Biochemist: The target is a DUF2750 domain-containing protein from Paenibacillaceae: MNKKEFEAVIKLPANVRYEYFIKKVADYEEVWGLYDNGWAVTSDPNGDLLLPFWPKKEFAEACAIEEWKNYNAESIDLSGFIEEFLPQLKKDGIKPSIFFNNDDSAVLEVNTLIEDIETEFEKY

The starting binder is a nanobody: QLQLVESGGGLVQAGGSMRLSCAASGSFIFFRMGWHRQAPGKQRELVAAIDLGSTEYDDSVKGRFTISRDNTKNTVYLQMNSLKVEDTAVYYCARLSPVSNVADYWGQGTQVTVSS

The predicted pose of the binder on its target:
């Protein structure tokens, strides 16, 4: 991905970055997170835990700053994401935070994320 | 539902070796996996753990035990060498929560008995 495309995408509104995420994840069948002896988490103002996911490695790497500067971008295959990872997040009461750009993200319920990915798969 | 099934335990002489296996019904490549043990009258303790590229060992087993995994078989192993009587315990395989490192799924356990 070239530098101009990268910079344009990260400036998109969170709902548009979410749609980008759904399309790329369904197409490339992989998801990215930040990892350092555990997956990176944050919390919202209410104290609810959020786990961030990105559609591509470079977007995750751009968020490996400050408290996450020692984290590495690691990929998750789509089947493992849907079948094992997301169900565990739901069990733990952790919400997926989609395509954080150092400003905001789309935060949703696990089941909604699964449904949106599966619906996008049906187009292929 | 993830299922973890341990095998390979039994009776072994002190100084001997044994390999435990833990077969998972689904992928664990993105999770931290652990071997724990519980000796009679003691609390369950973490023995070894493995994640994407690192391993961790309790001090009592360093240099004697090796954790490894085969992601194509969804299997985690514990190679135990130079066994001591104090290694006698029920050994449990566990998958750890991606955020807390607390075990969310446990196997049934396999008994290891080390005789002098």

Where do they meet?

Structural biologist: The nanobody's CDR2 loop lies against target Y35, W39 and E74. CDR3 meets a helical stretch including target E84, F85, Q88 and D92, and CDR1 spans the two areas. Numbering is sequential along each chain, with no antibody scheme. All structures and binding outcomes here are computed, and none is backed by experiment.

Biochemist: The first round is G53Q, at a CDR2 glycine with no stable contact. Is the variant predicted to be a poorer binder than the start?

Structural biologist: No, a better one, and it becomes the current lead. The glutamine rests against target Y35 and hydrogen-bonds to the backbone of Y35 and N37, probably anchoring the loop. Binder V99 loses contact with target V41.

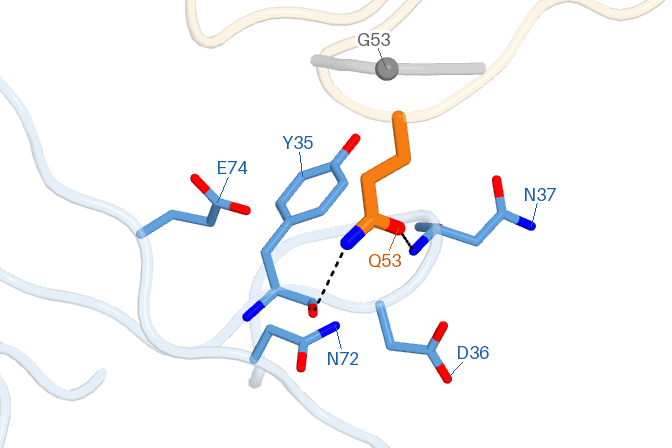
G53Q, with the old residue gray, the new one orange, and target residues including Y35, N37 and E74 blue. In every panel, a dashed line is a polar contact in that particular model; a bond that most other predictions lack is treated as absent in the text.

Biochemist: Q53M replaces that glutamine and its bonds to the target backbone. Is it likely to harm binding?

Structural biologist: Yes, the predicted harm is large. No reliable pose emerges. Methionine is similar in length but has no amide, so lost hydrogen bonding may contribute.

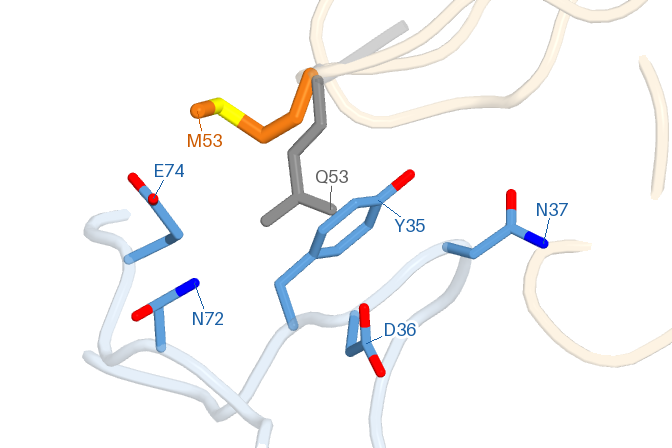
Q53M beside target Y35, N37 and E74.

Biochemist: Binder D51, S97 and D104 hydrogen-bond to target Y35, D92 and Q88, respectively. Does D51E+S97Y+D104G sacrifice predicted binding strength?

Structural biologist: Yes, a great deal. The complex cannot be modelled with confidence, and no single mutation can be blamed.

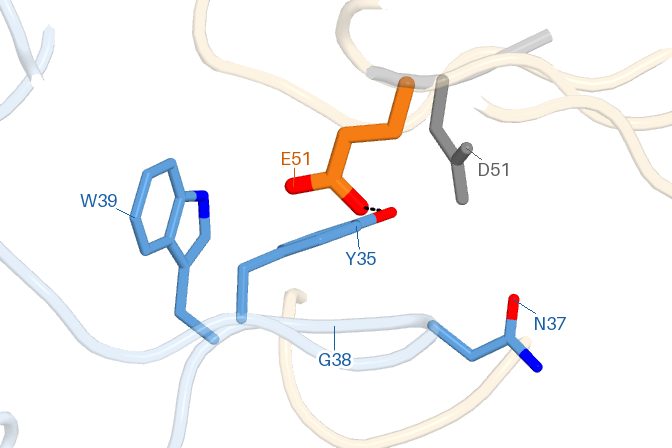
D51E beside target Y35, N37 and W39.

Biochemist: P98I changes a CDR3 proline lying against target Q88. I need a binder at least as good as the current lead. Does this clear that bar?

Structural biologist: Yes, it is predicted to roughly match the lead, though it is not adopted. Isoleucine adds target F85, L89 and I94 as neighbours and makes a backbone hydrogen bond to D92. Binder S97 loses its own bond to that aspartate, perhaps offsetting the gain.

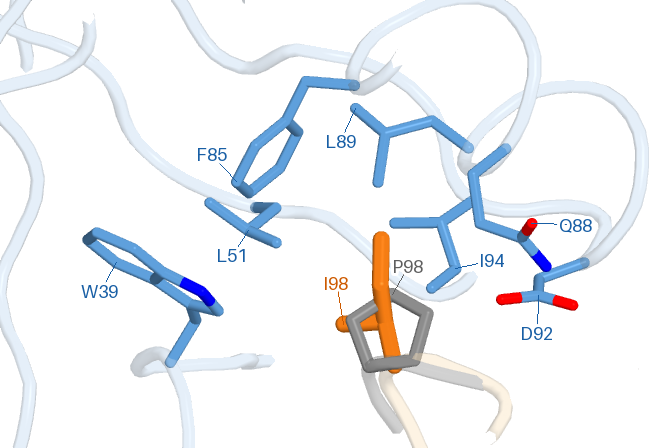
P98I among target F85, Q88, L89, D92 and I94.

Biochemist: L52I+Q53G alters the leucine against target Y35, W39 and E74, and removes the glutamine bonded to the target backbone. Is this a poorer binder than the current lead?

Structural biologist: Yes, it is predicted to be poorer. Isoleucine keeps the same partners and binder V99 regains target V41, but glycine makes no lasting contact. Given the first round, losing the glutamine is the likelier cause.

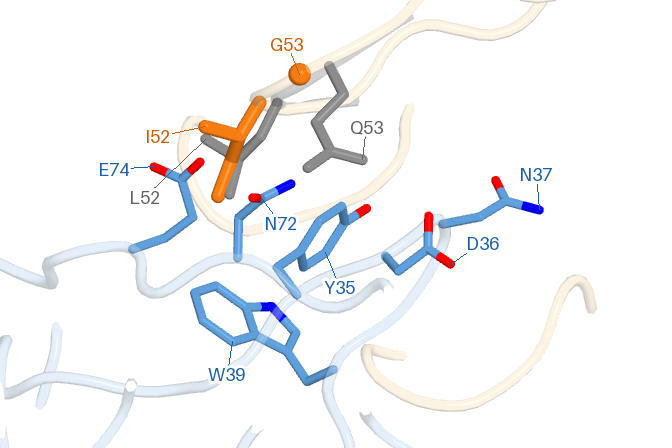
L52I+Q53G near target Y35, N37, W39 and E74.

Biochemist: In CDR1, I29 has no stable partner, while F30 lies against target W39, I76, D77 and F85. Binder P98 touches target Q88. Is I29S+F30G+P98I likely to be harmful?

Structural biologist: No, it is predicted to be highly beneficial, and all three join G53Q in the current lead. The serine hydrogen-bonds to the backbone of target D77, the glycine retains a backbone bond to W39, and the isoleucine meets F85, Q88 and L89. Since P98I alone was neutral, the CDR1 changes seem necessary, perhaps letting that loop settle closer.

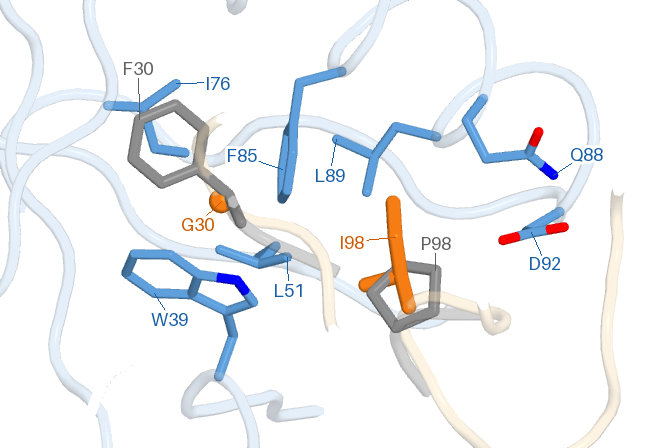
P98I+F30G among target W39, I76, F85, Q88 and L89.

Biochemist: S29Y replaces the serine bonded to the backbone of target D77. Does it sacrifice binding strength?

Structural biologist: Yes, predicted strength falls sharply. Tyrosine loses that bond and only grazes target S75. Its hydroxyl probably sits too far out to substitute for serine's.

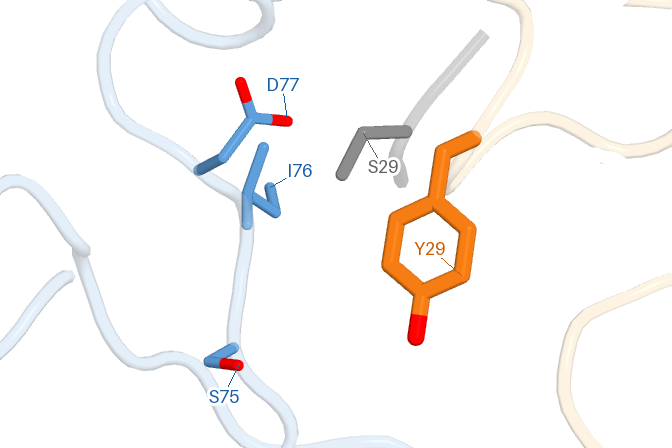
S29Y beside target S75, I76 and D77.

Biochemist: Binder R32 now just brushes target Y35 and N37. Binder L52 lies against target Y35, W39 and E74, while binder Q53 bonds to target E74 and the Y35 backbone. Does R32T+L52V+Q53F at least match the current lead?

Structural biologist: No, it is predicted to fall far short. Threonine skims target Y35, valine keeps leucine's partners, and phenylalanine leans on E74 without hydrogen bonding. Losing the amide is a plausible cause, though it is not isolated here.

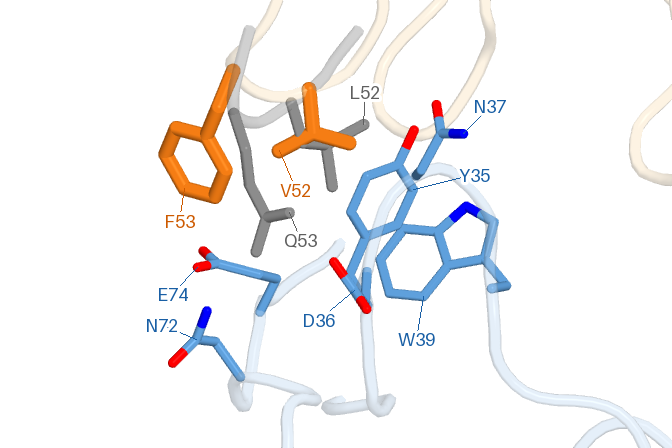
L52V+Q53F near target Y35, W39 and E74.

Biochemist: G30L puts a side chain on the glycine whose backbone bonds to target W39. Is this variant a poorer binder?

Structural biologist: Yes, much poorer in the prediction. Leucine keeps that bond and touches target W39, I76 and F85, and binder S54 and I98 gain contacts too. However, binder S29 loses the backbone of target D77, suggesting that bulk here displaces a more valuable interaction.

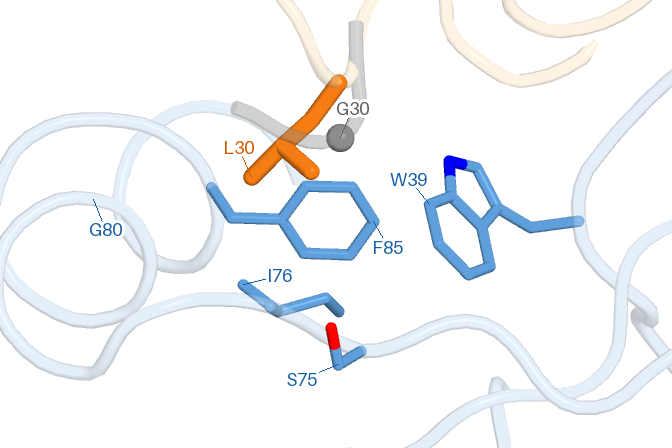
G30L among target W39, I76 and F85.

Biochemist: F31L+Q53T changes the CDR1 ring lying across target E84, F85 and Q88, plus the glutamine holding Y35 and E74. Is that likely to hurt binding?

Structural biologist: Yes, it is expected to hurt. Leucine keeps the ring's partners, but threonine hardly reaches target Y35 and may be too short. Binder S29 also shifts from the backbone of target D77 to its side chain. New hydrogen bonds from binder S27 and S54 apparently do not compensate.

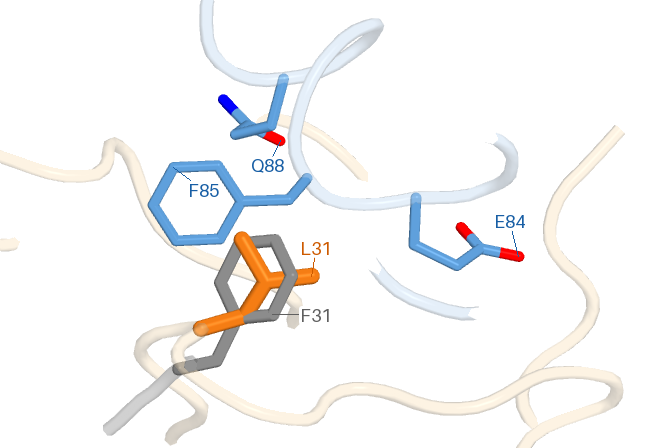
F31L against target E84, F85 and Q88.

Biochemist: Binder D51 hydrogen-bonds to target Y35, while R95 in CDR3 forms a salt bridge with target E84 and bonds to Q88. Does D51L+R95Q sacrifice strength?

Structural biologist: Yes, the predicted loss is large, with no dependable pose to inspect. Leucine's side chain cannot hydrogen-bond and glutamine has no charge, so either mutation could be responsible.

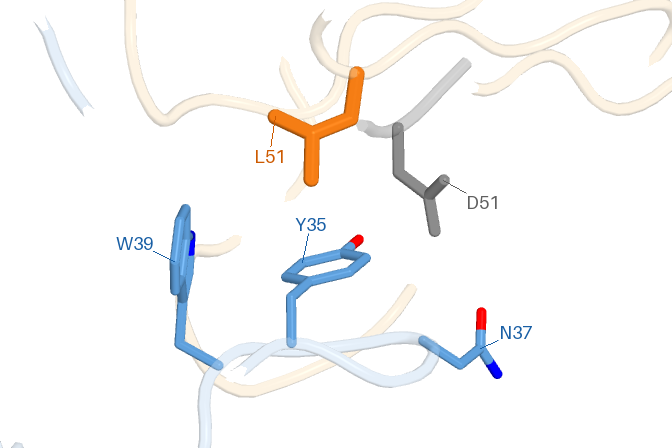
D51L beside target Y35, N37 and W39.

Biochemist: F31W+L52I+S97N changes the ring on target E84, F85 and Q88, the leucine on Y35, W39 and E74, and a serine brushing D92. Is it at least as good as the current lead?

Structural biologist: No, its computed binding is far weaker. Isoleucine keeps its partners and asparagine bonds to target D92, but tryptophan loses E84, and binder I98 loses target Q88. The larger ring may disturb the fit along the helix.

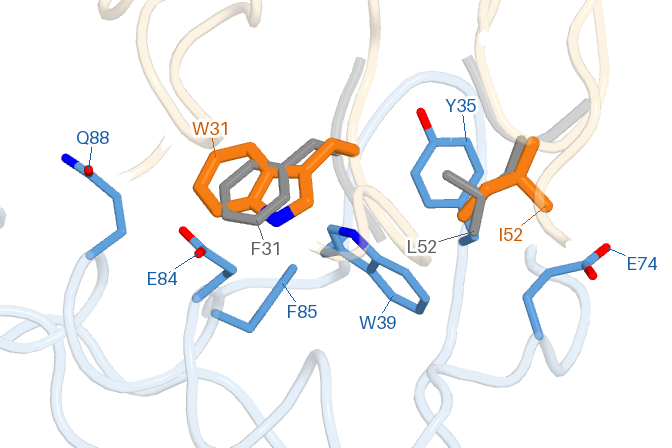
L52I+F31W with target Y35, W39, E74, E84, F85 and Q88.

Biochemist: G26R+Q53Y replaces a CDR1 glycine grazing target E84 and the glutamine bonded to Y35 and E74. Is this a poorer binder?

Structural biologist: Yes, it is predicted to be far poorer. Yet arginine forms a salt bridge with target E84, and tyrosine keeps the Y35 backbone bond while trading the bond to E74 for one to N72. These contacts do not readily explain so large a drop.

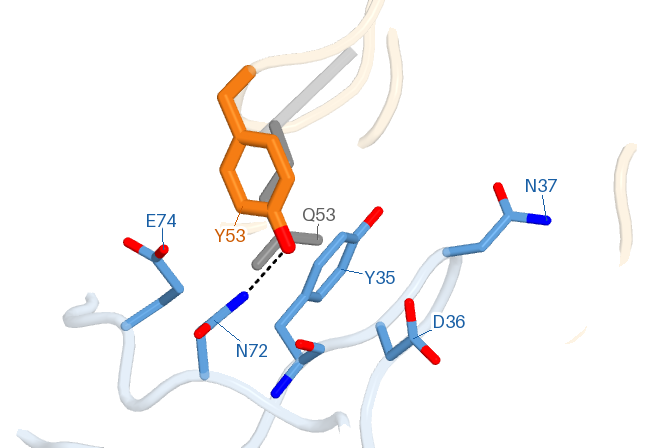
Q53Y beside target Y35, N72 and E74.

Biochemist: R32K+V99L alters an arginine in light contact with target Y35 and N37, and a CDR3 valine just reaching target I94. Is it likely to be harmful?

Structural biologist: No, it is predicted to help, and both mutations enter the current lead. Lysine stays as peripheral as arginine, while leucine settles against target I94. Longer hydrophobic reach is a plausible reason, although the two effects cannot be separated.

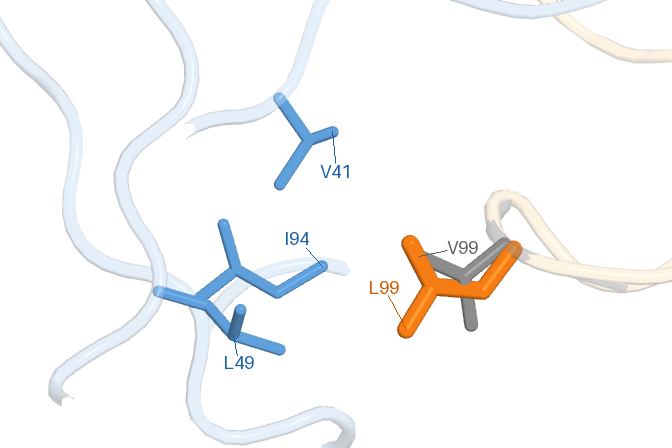
V99L near target V41, L49 and I94.

Biochemist: G30Y+Q53G+D104A changes the glycine bonded to target W39, the glutamine holding Y35 and E74, and an aspartate near the similarly charged target D92. Does it sacrifice strength?

Structural biologist: Yes, modelled strength drops steeply. Tyrosine touches target I76 and F85 and bonds to D77, alanine meets K91, and CDR3 gains other contacts. But the glutamine's bonds vanish, and binder S29 again loses the backbone of target D77. Both losses echo earlier setbacks and probably outweigh the gains.

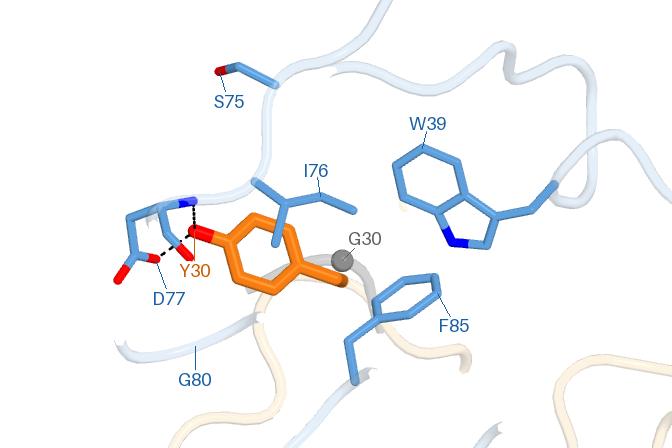
G30Y among target W39, I76, D77 and F85.

Biochemist: Binder S27 skims target D77, G80 and E84, binder S97 has no stable partner, and binder Y105 hydrogen-bonds to target K91. Does S27N+S97T+Y105N clear the bar set by the current lead?

Structural biologist: No, it is predicted to fall short. Binder N27 bonds to target D77 and S79 and touches G80, but binder T97 and N105 make no lasting contact. Losing the tyrosine's bond may be the cost.

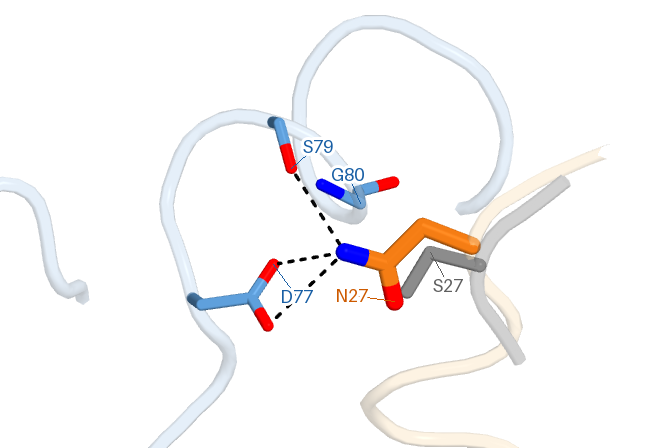
S27N beside target D77, S79 and G80.

Biochemist: Which design comes out best overall?

Structural biologist: The one carrying I29S+F30G+R32K+G53Q+P98I+V99L. It has a confidently modelled interface and is predicted to bind far better than the start: QLQLVESGGGLVQAGGSMRLSCAASGSFSGFKMGWHRQAPGKQRELVAAIDLQSTEYDDSVKGRFTISRDNTKNTVYLQMNSLKVEDTAVYYCARLSILSNVADYWGQGTQVTVSS

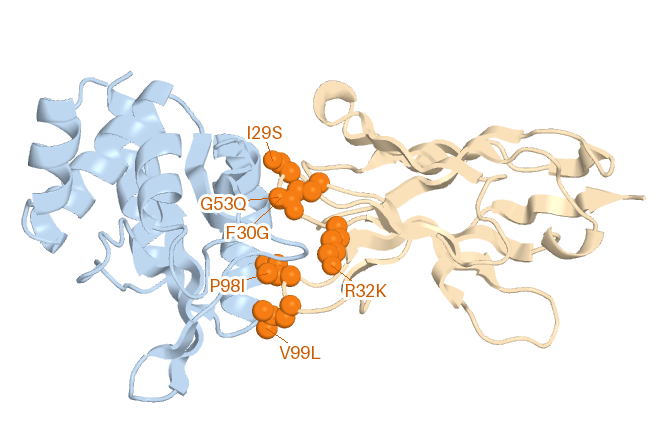
The whole final complex, with the target pale blue, the binder pale orange and side chains that differ from the start as orange spheres.

Biochemist: So what does this target want from a binder?

Structural biologist: In CDR1, the predictions favor serine at 29 to bond to the backbone of target D77, and glycine at 30, apparently to leave it room. In CDR2, they favor glutamine at 53, whose amide can reach target E74 and the Y35 backbone. Single mutations support each of these choices.

The other preferences are less certain, resting mainly on combined mutations. The favored design places hydrophobic binder residues across the site: F31 and I98 on the helix around target F85, L52 on target Y35 and W39, and L99 on target I94. It also keeps polar links from binder D51, R95 and Y105 to target Y35, E84 and K91, respectively.

The predictions argue against bulk at binder positions 29 and 30, against replacing Q53, and against giving up those polar links. Extra contacts alone are a poor guide, since several variants gain them while losing a bond to the target's backbone, and their predicted binding weakens.